Side-chain changes in an antibody Fv designed against a Hungatella hathewayi lysozyme

The target was a lysozyme from Hungatella hathewayi, or possibly one domain of it: MNPEILRGTWERTETGIWKFRQTGGAYAVSRWGMVDGLWYYFDGEGRMLTGWQYINHQWYYLCTVEDTKIKINLKEGAMATGWHFDSAYQAWFYLGTDGAMAVGQREIDGKRYYFNPESDGTKGALQKEEEIL

The starting design was an antibody Fv of 220 residues: VH: EVQLQESGPSLVKPSQTLSLTCSVTGDSSTLFVWSWIRKFPGNKLEYMGYILLNGDTFYHPSLKSRISITRDTSKNQYYLQLNSVTTEDTATYYCASTGFKVWGAGTTVTVSS VL: DIVLTQSPATLSVTPGDSVSLSCRASQSVSSFLHWYQQKSHESPRLLIKYASYSVSGIPSRFSGSGSGTDFTLSINSVETEDFGMYFCQQLKKAPTTFGGGTKLEIK

Structure prediction before any mutation:
């Protein structure tokens, strides 16, 4: 992912949508970009995406404004990594270090987990936790 | 299978604290979130909040100043505390878990002088 | 808070009739809507999850449809054990909220 670091300024539309104007004047569009150490995704119209997003055949969770009201230090639009509880699903999800949503069996911190691999409306939701022998 | 059961006083005086326990029996390896819901006279349901296995909580904004949800994972018990109750807190209280598929039987609490 | 409006408030039917219960949200909840049955002196029973997904152990005569703001629970050929209260619940936006219910009663 070269060159991944974006330089420029954040701009907010009147409707509250964020865009990133790069040095040189063009908005970041249709891409991931790292700004201040955090990953963001911009659609074809330059809009910073939030929430669950299907990008290049993988699910990601991008911090919502509602998330920033609950947890200190979250940035709207920033790609989540690690454990994420989603109250709409009433379930835990795990986002890898690359942000991709885990499915199936995973070993995390010495425990085995099973995340729903089925596209039944709850893909990626934690279904079971087991000890590792 | 897993079962949830609420317990606590059936009568509480106004201005006191309502304390309820949700006891979990059976295999809970598939349960990760515990919610409290109440049903008022007249069949109105209100979501009160949840606690997660890691201890994180969410509280309904209208209750946030009076509510506490806690847990004791060693006993498989989850607790509701509602401070400064009034007669408007009279309801049947339920605990429910992951996905709202598993509910306790409910416990009716009357707040009266 | 998202308000869920259920209609009709009461629905009187004869066993064998097919019925539809309505739930309307004050704003879009996408497909994050559950349906419950509650009989007297019982806890709620989850019937349909995420607008249209079946729940294990629920008779196939129960089905759900809709997305956005308008949702329907359908019961094909109502049986005597189906009489009771029916509630919808949205999970899209915290706090999750419930509709006021529809009472299904024998005619």
């Amino acid at each position: 992912m070269n060159p991944e670091i974006l330089r420029g300024t954040w701009e907010r539309t009147e409707t509250g949508i964020w865009k990133f104007r790069q040095t040189g004047g063009a908005y970041a569009v249709s891409r991931w970009g790292m700004v201040d150490g955090l990953w963001y995704y911009f659609d074809g119209e330059g809009r910073m995406l939030t929430g669950w997003q299907y990008i290049n055949h993988q699910w990601y969770y991008l911090c919502t404004v509602e998330d920033t009201k609950i947890k200190i230090n979250l940035k709207e639009g920033a790609m989540a990594t690690g454990w994420h509880f989603d109250s709409a699903y009433q379930a835990w999800f795990y986002l890898g270090t690359d942000g991709a949503m885990a499915v199936g069996q995973r070993e995390i911190d010495g425990k085995r987990y099973y995340f729903n691999p089925e596209s039944d409306g709850t893909k990626g939701a934690l279904q079971k936790e087991e000890e590792i022998l | 299978e897993v079962q949830l059961q609420e317990s606590g006083p059936s009568l509480v005086k106004p201005s006191q604290t309502l304390s309820l326990t949700c006891s979990v029996t059976g295999d809970s390896s598939t349960l990760f979130v515990w919610s409290w819901i109440r049903k008022f006279p007249g069949n109105k349901l209100e979501y009160m909040g949840y606690i997660l296995l890691n201890g994180d909580t969410f509280y309904h904004p209208s209750l946030k100043s009076r509510i506490s949800i806690t847990r004791d994972t060693s006993k498989n018990q989850y607790y509701l505390q509602l401070n400064s109750v009034t007669t408007e807190d009279t309801a049947t209280y339920y605990c429910a878990s992951t996905g709202f598929k598993v509910w306790g039987a409910g416990t009716t609490v009357t707040v009266s002088s | 808070d998202i308000v869920l409006t259920q209609s009709p408030a009461t629905l009187s039917v004869t066993p064998g009739d097919s019925v539809s219960l309505s739930c309307r949200a004050s704003q879009s909840v996408s497909s994050f809507l559950h349906w419950y049955q509650q009989k007297s002196h019982e806890s709620p029973r989850l019937l349909i999850k995420y607008a249209s997904y079946s729940v294990s152990g629920i008779p196939s005569r129960f089905s759900g449809s809709g997305s956005g703001t308008d949702f329907t629970l359908s019961i094909n050929s109502v049986e005597t054990e189906d009489f009771g209260m029916y509630f919808c619940q949205q999970l899209k936006k915290a706090p999750t909220t419930f509709g006021g219910g529809t009472k299904l009663e024998i005619k």

The site combined strand residues of the target (F85, Q90, W92 and Q127 to E129) with loop residues (S87 to Y89, S119 to T122, and L126). At the start, VH mostly covered the strands. VH F32 lay against W92 and the stretch from L126 to E129, while VH V33, VH Y50, VH L52, VH N54 and VH F100 gathered around F85, Q90 and W92. VL took the loops, with VL F32, VL Y50, VL Y53 and VL L91 spread over A88, Y89 and D120 to T122.

Antibody residues here always carry VH or VL and are numbered sequentially along each chain; residues without a prefix are the target's. Each design made one change to the parent, meaning the best design up to that point, and was compared with it. All structures and all changes in binding were computed, and none was measured.

The first design, VH N54W, was predicted to bind far worse than the parent. The asparagine in CDR-H2 had rested against W92, and with tryptophan in its place the complex could no longer be modelled reliably. Two indole rings can stack well, but only given room and a suitable angle, and this position may have offered neither. The change was dropped.

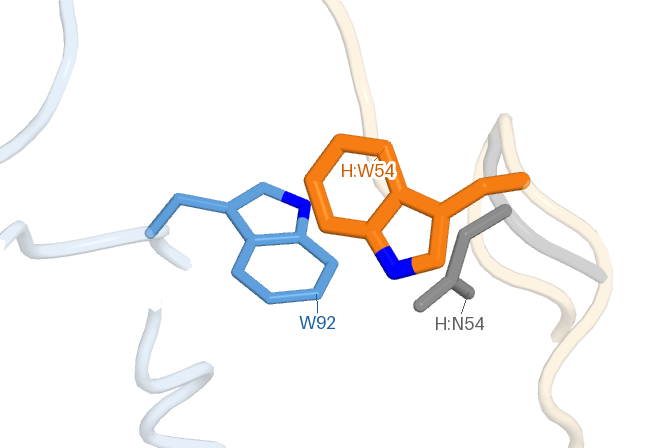
VH N54W is overlaid on the parent's pose beside W92, with the old side chain in gray, the new one in orange and target residues in blue. Here and below, any dashes link polar atoms that lie close in one sampled model; some don't hold up in repeat predictions, and the text doesn't count them.

VL L91W, in CDR-L3, scored about level with the parent. Leucine had touched only A88, whereas tryptophan also reached S87 and Q90 and made a hydrogen bond to the S87 backbone. Nearby, Q90 lost its contact with VH F100 and gained one with VH Y50. The larger ring seems to have rearranged the packing without improving it overall, and the leucine stayed.

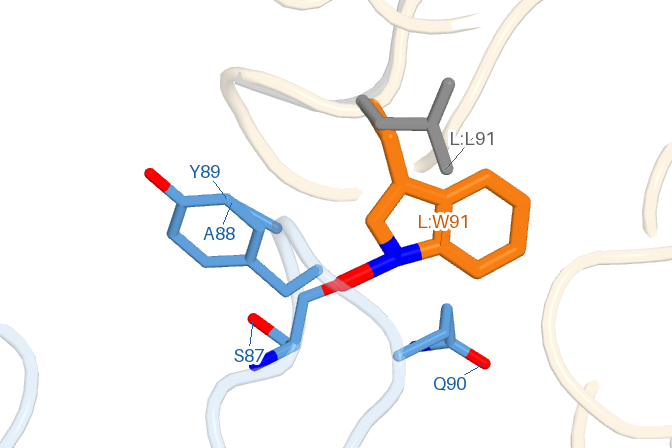
VL L91W is shown with target residues S87, A88, Y89 and Q90.

With VL Y50E, predicted affinity was essentially unchanged. This CDR-L2 tyrosine had lain against Y89 and T122 and hydrogen-bonded to the Y89 backbone. Glutamate gave up that bond and met Y89 and G121 instead, while VH V33 lost its contact with Q90. Evidently neither the ring nor its hydrogen bond was essential, though the replacement offered no reason to keep it.

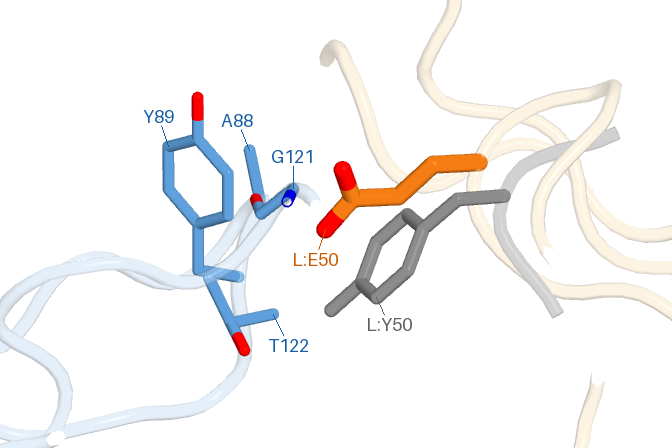
VL Y50E is shown with target residues A88, Y89, G121 and T122.

VH Y50F was expected to hurt binding. The tyrosine, in CDR-H2, had packed against F85, and the phenylalanine design gave no dependable pose. Only a hydroxyl separates these side chains, so that group may have helped to position the ring or its neighbours. It had shown no hydrogen bond to the target, however, and the contacts left the loss unexplained. The parent was retained.

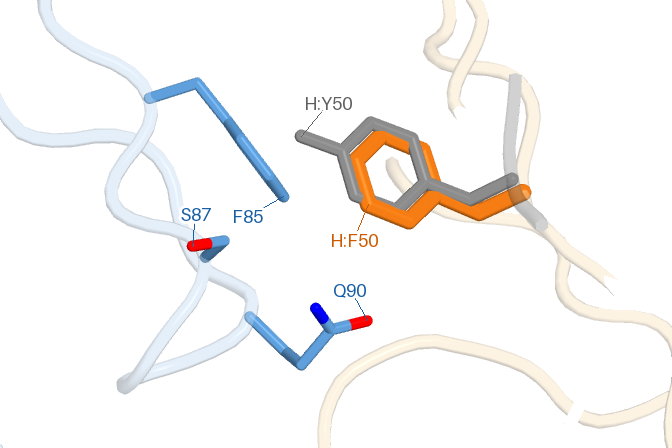
VH Y50F is shown with target residues F85, S87 and Q90.

Next came VH L53N, which scored far above the parent. Leucine at this CDR-H2 position had made no consistent contact with the target, but asparagine formed a hydrogen bond to W92. Tryptophan, though largely hydrophobic, carries a ring NH that an amide oxygen can pair with. In CDR-H1, VH S29 also came to rest against K128 and made a backbone-to-backbone hydrogen bond with E129. The gain may therefore have reflected both the new polar contact and better seating of VH along the strand. This design became the parent.

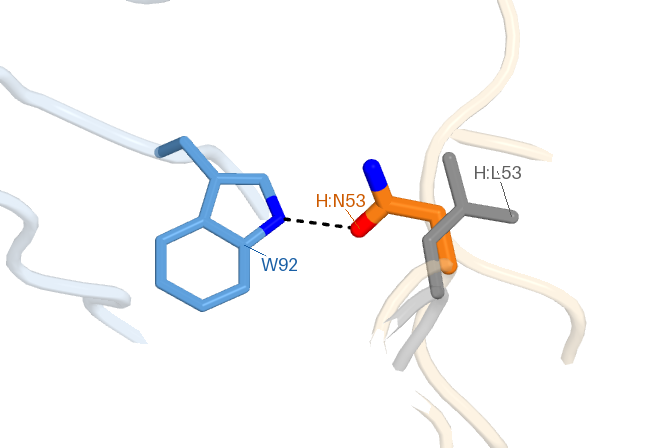
VH L53N is shown with target residue W92.

Predicted affinity was much lower with VH F32S. The phenylalanine in CDR-H1 had spanned W92, L126, Q127, K128 and E129, whereas serine only grazed W92. The recently gained contacts of VH S29 with K128 and E129 disappeared too. A broad nonpolar ring suits a surface made of an indole, a leucine and the aliphatic stems of long polar residues, and it probably held the neighbouring backbone against the target as well. The phenylalanine was kept.

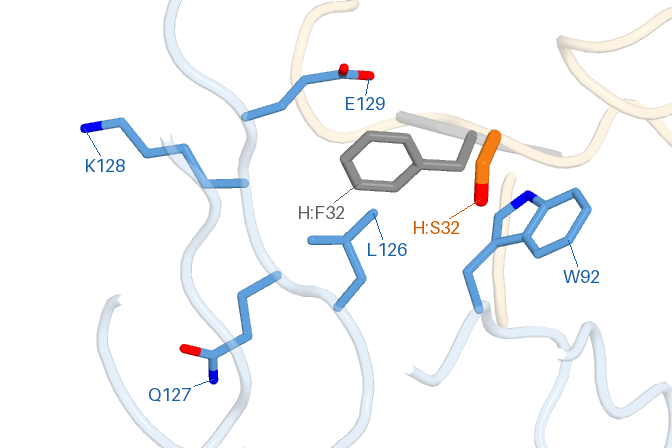
VH F32S is shown with target residues W92, L126, Q127, K128 and E129.

VH S35L, at the end of CDR-H1, was predicted to bind better than the parent. Serine and leucine both made only glancing contact with Q90, and the one other difference was that VH V33 no longer packed on Q90. The target contacts thus did not account for the gain. This position usually lies near the junction of VH and VL, so leucine may have filled space there and steadied the binding loops, but that was only a conjecture. The change was carried forward, and the parent now held VH L53N and VH S35L.

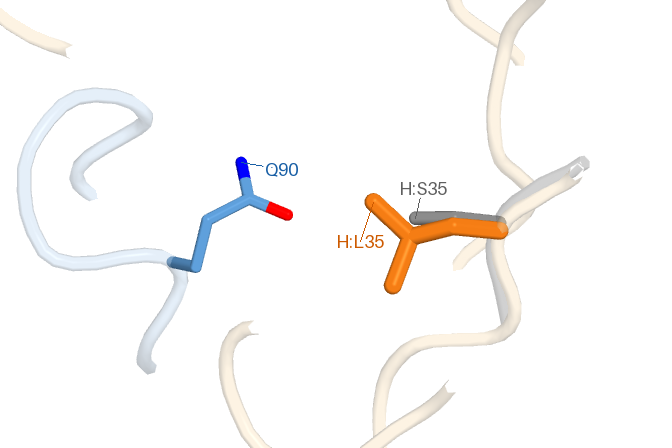
VH S35L is shown with target residue Q90.

VH Y50W scored below this parent. Tryptophan preserved the tyrosine's contact with F85 and added S87 and Q90, so touching more of the target was not enough. Both this residue and the earlier phenylalanine were aromatic, and both lacked the phenolic hydroxyl. The simplest inference was that the position favored tyrosine's particular combination of size and polar tip, and tyrosine remained.

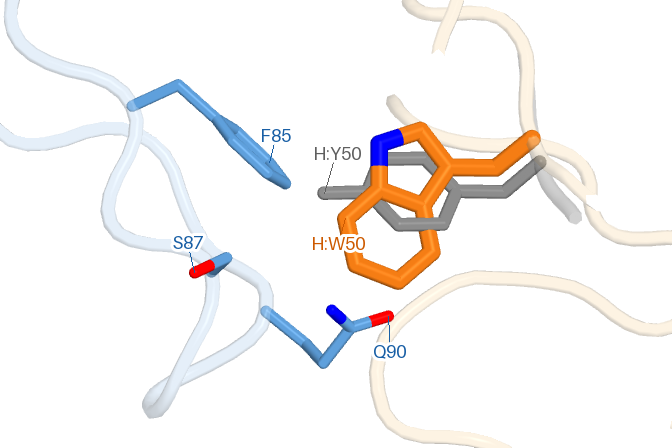
VH Y50W is shown with target residues F85, S87 and Q90.

The design with VL Y53W was expected to bind far worse. The CDR-L2 tyrosine had lain over D120 and G121, and no trustworthy pose emerged with tryptophan. Glycine lets a ring come very close to the backbone, and such a fit may have been intolerant of a wider ring or of losing the hydroxyl. Without a pose, those possibilities could not be separated. The change was discarded.

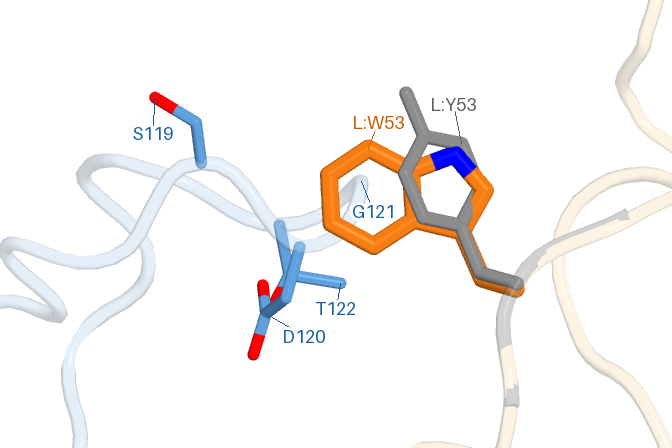
VL Y53W is overlaid on the parent's pose with target residues S119, D120, G121 and T122.

VH S29R left predicted affinity about where it was. Like serine, arginine packed against K128 and kept the backbone hydrogen bond with E129, but it also put a positive charge close to that lysine. A bond between main chains need not depend on the side chain, which probably explained the tolerance, and any repulsion seems to have been small or offset. Serine was retained.

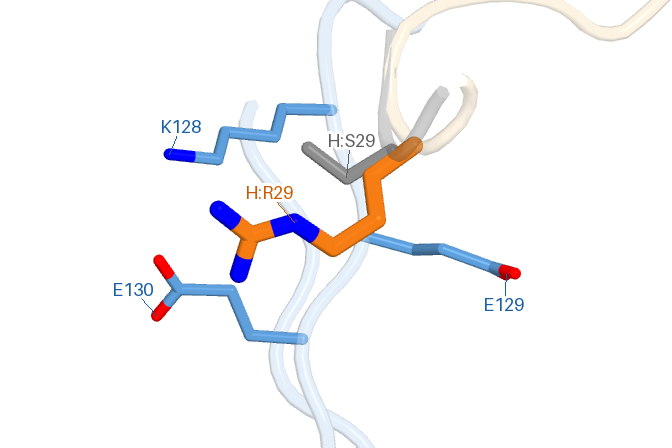
VH S29R is shown with target residues K128, E129 and E130.

VL Y50R scored neither appreciably above nor below the parent. In place of tyrosine's contacts with Y89 and T122, arginine packed on Y89 and G121 and hydrogen-bonded to both Y89 and the G121 backbone. VH Y50 also picked up Q90. Since glutamate had been equally neutral in an earlier parent, this spot appeared to have little preference for either charge. The arginine was not adopted.

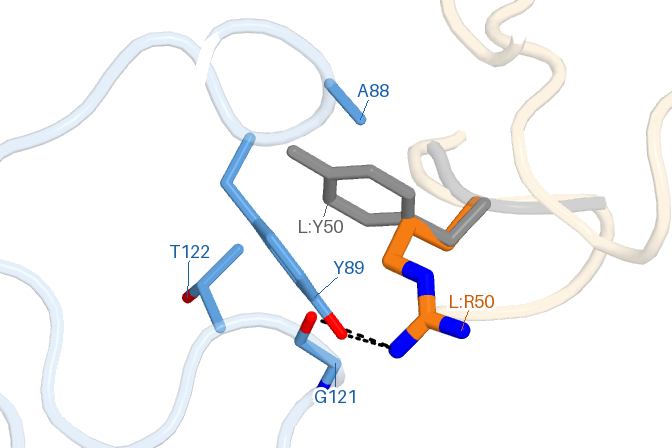
VL Y50R is shown with target residues A88, Y89, G121 and T122.

For VH L52W, predicted affinity was far lower. The CDR-H2 leucine had touched both F85 and W92, a good setting for a compact, branched hydrocarbon. The tryptophan design could not be placed on the target with confidence. A rigid double ring was probably too large for the space beside those two aromatics, and the leucine stayed.

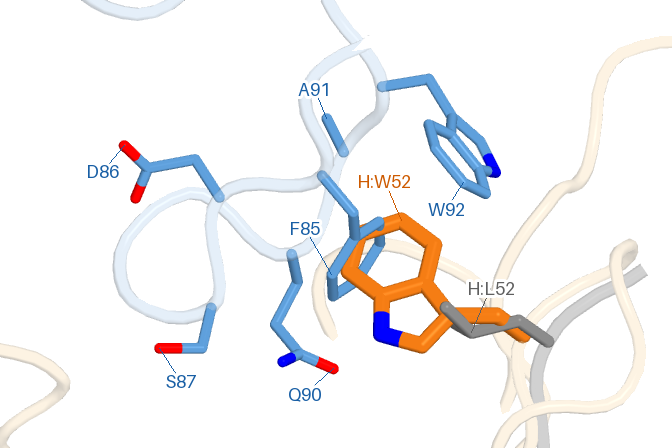
VH L52W is overlaid on the parent's pose with target residues F85, D86, S87, Q90, A91 and W92.

VL K49R, in the framework just before CDR-L2, was expected neither to help nor to hurt. Lysine had only brushed D120 and T122, while arginine formed a salt bridge with D120. Ion pairs at the edge of an interface often repay little more than the cost of shedding water and fixing a flexible side chain, which may have been the case here. The parent kept its lysine.

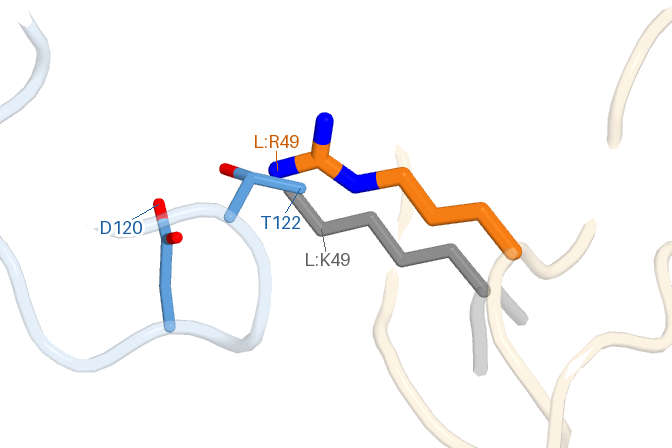
VL K49R is shown with target residues D120 and T122.

VH V33S was predicted to bind about as well as the parent. The CDR-H1 valine had packed against F85; serine lost that contact and came only loosely near Q90, which VH Y50 now touched. With VH Y50 and VH L52 still covering F85, the valine's contribution was presumably modest. The change was not carried forward.

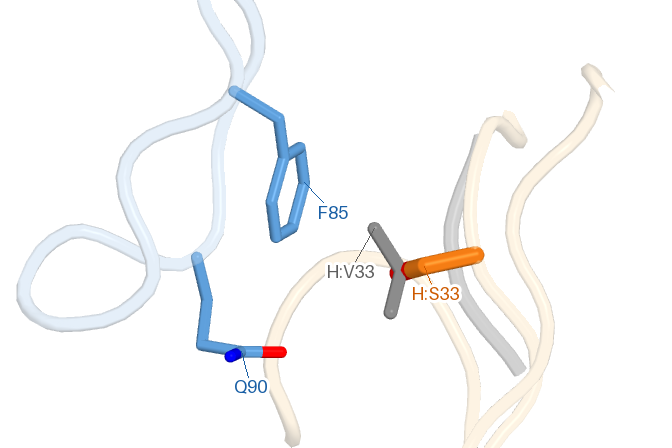
VH V33S is shown with target residues F85 and Q90.

VL Y50H also scored on a par with the parent. Histidine stayed against Y89 but lost tyrosine's backbone hydrogen bond and its contact with T122. Every residue tried here had packed on Y89, which suggested that covering that ring might be all the position needed to do. The tyrosine was left in place.

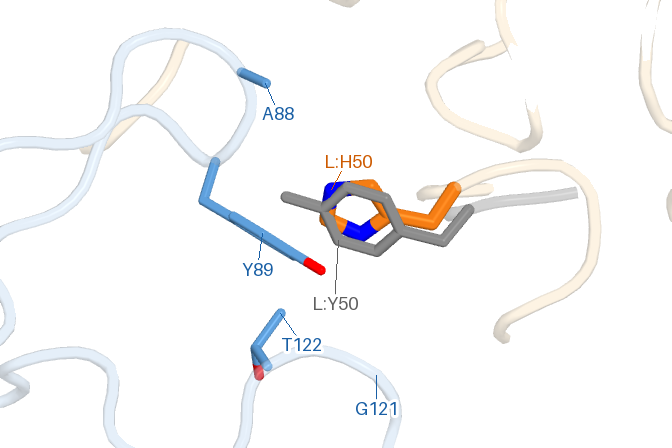
VL Y50H is shown with target residues A88, Y89, G121 and T122.

VH G99N, in CDR-H3, made no real difference to predicted affinity. Glycine had been at the fringe of Q90, and asparagine only skimmed Y89 and Q90, although VL Y50 gained a hydrogen bond to the A88 backbone. There was apparently room for a side chain, but this one found no firm partner on the target. The glycine was kept.

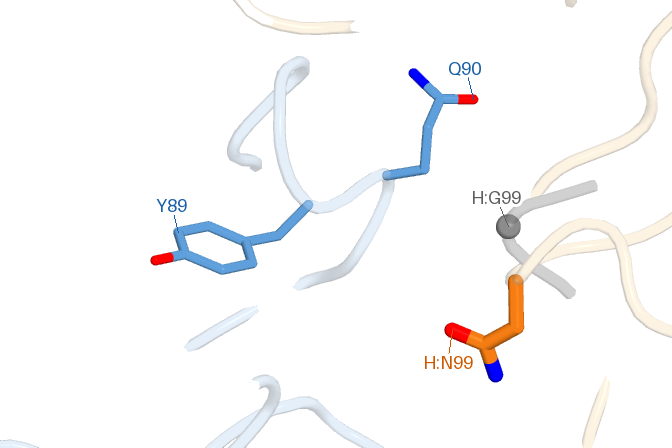
VH G99N is shown with target residues Y89 and Q90.

The best design overall carried VH L53N and VH S35L. It was predicted to bind far better than the start, and its interface was modelled with confidence: VH: EVQLQESGPSLVKPSQTLSLTCSVTGDSSTLFVWLWIRKFPGNKLEYMGYILNNGDTFYHPSLKSRISITRDTSKNQYYLQLNSVTTEDTATYYCASTGFKVWGAGTTVTVSS VL: DIVLTQSPATLSVTPGDSVSLSCRASQSVSSFLHWYQQKSHESPRLLIKYASYSVSGIPSRFSGSGSGTDFTLSINSVETEDFGMYFCQQLKKAPTTFGGGTKLEIK

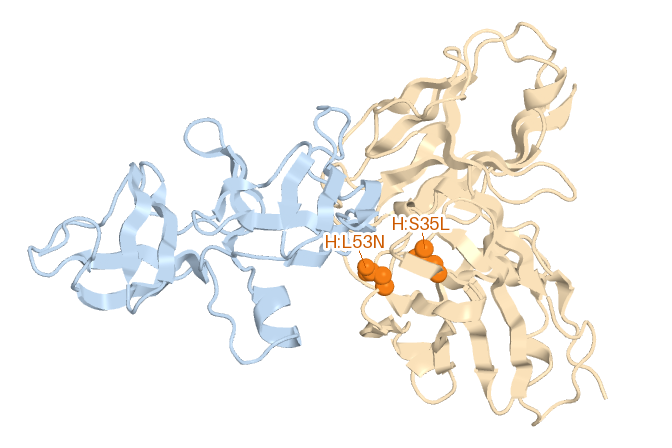
The whole final complex is shown with the target in pale blue, the Fv in pale orange and the side chains that differ from the start as orange spheres.

Taken together, the predictions favored a close fit by VH around F85, W92 and the stretch from L126 to E129. They called for a broad nonpolar ring at VH 32, a compact hydrophobe at VH 52, a small amide at VH 53 to hydrogen-bond with W92, and asparagine over tryptophan at VH 54. Tyrosine was preferred at VH 50, against F85, and at VL 53, over D120 and G121. Leucine was favored at VH 35, for reasons the target contacts did not reveal. VH 29, VH 33, VH 99, VL 49, VL 50 and VL 91 tolerated the replacements tried, and extra hydrogen bonds or a salt bridge among them brought no predicted gain. The changes to avoid were shrinking VH F32, exchanging VH Y50 for another aromatic, and putting tryptophan at VH 52, VH 54 or VL 53.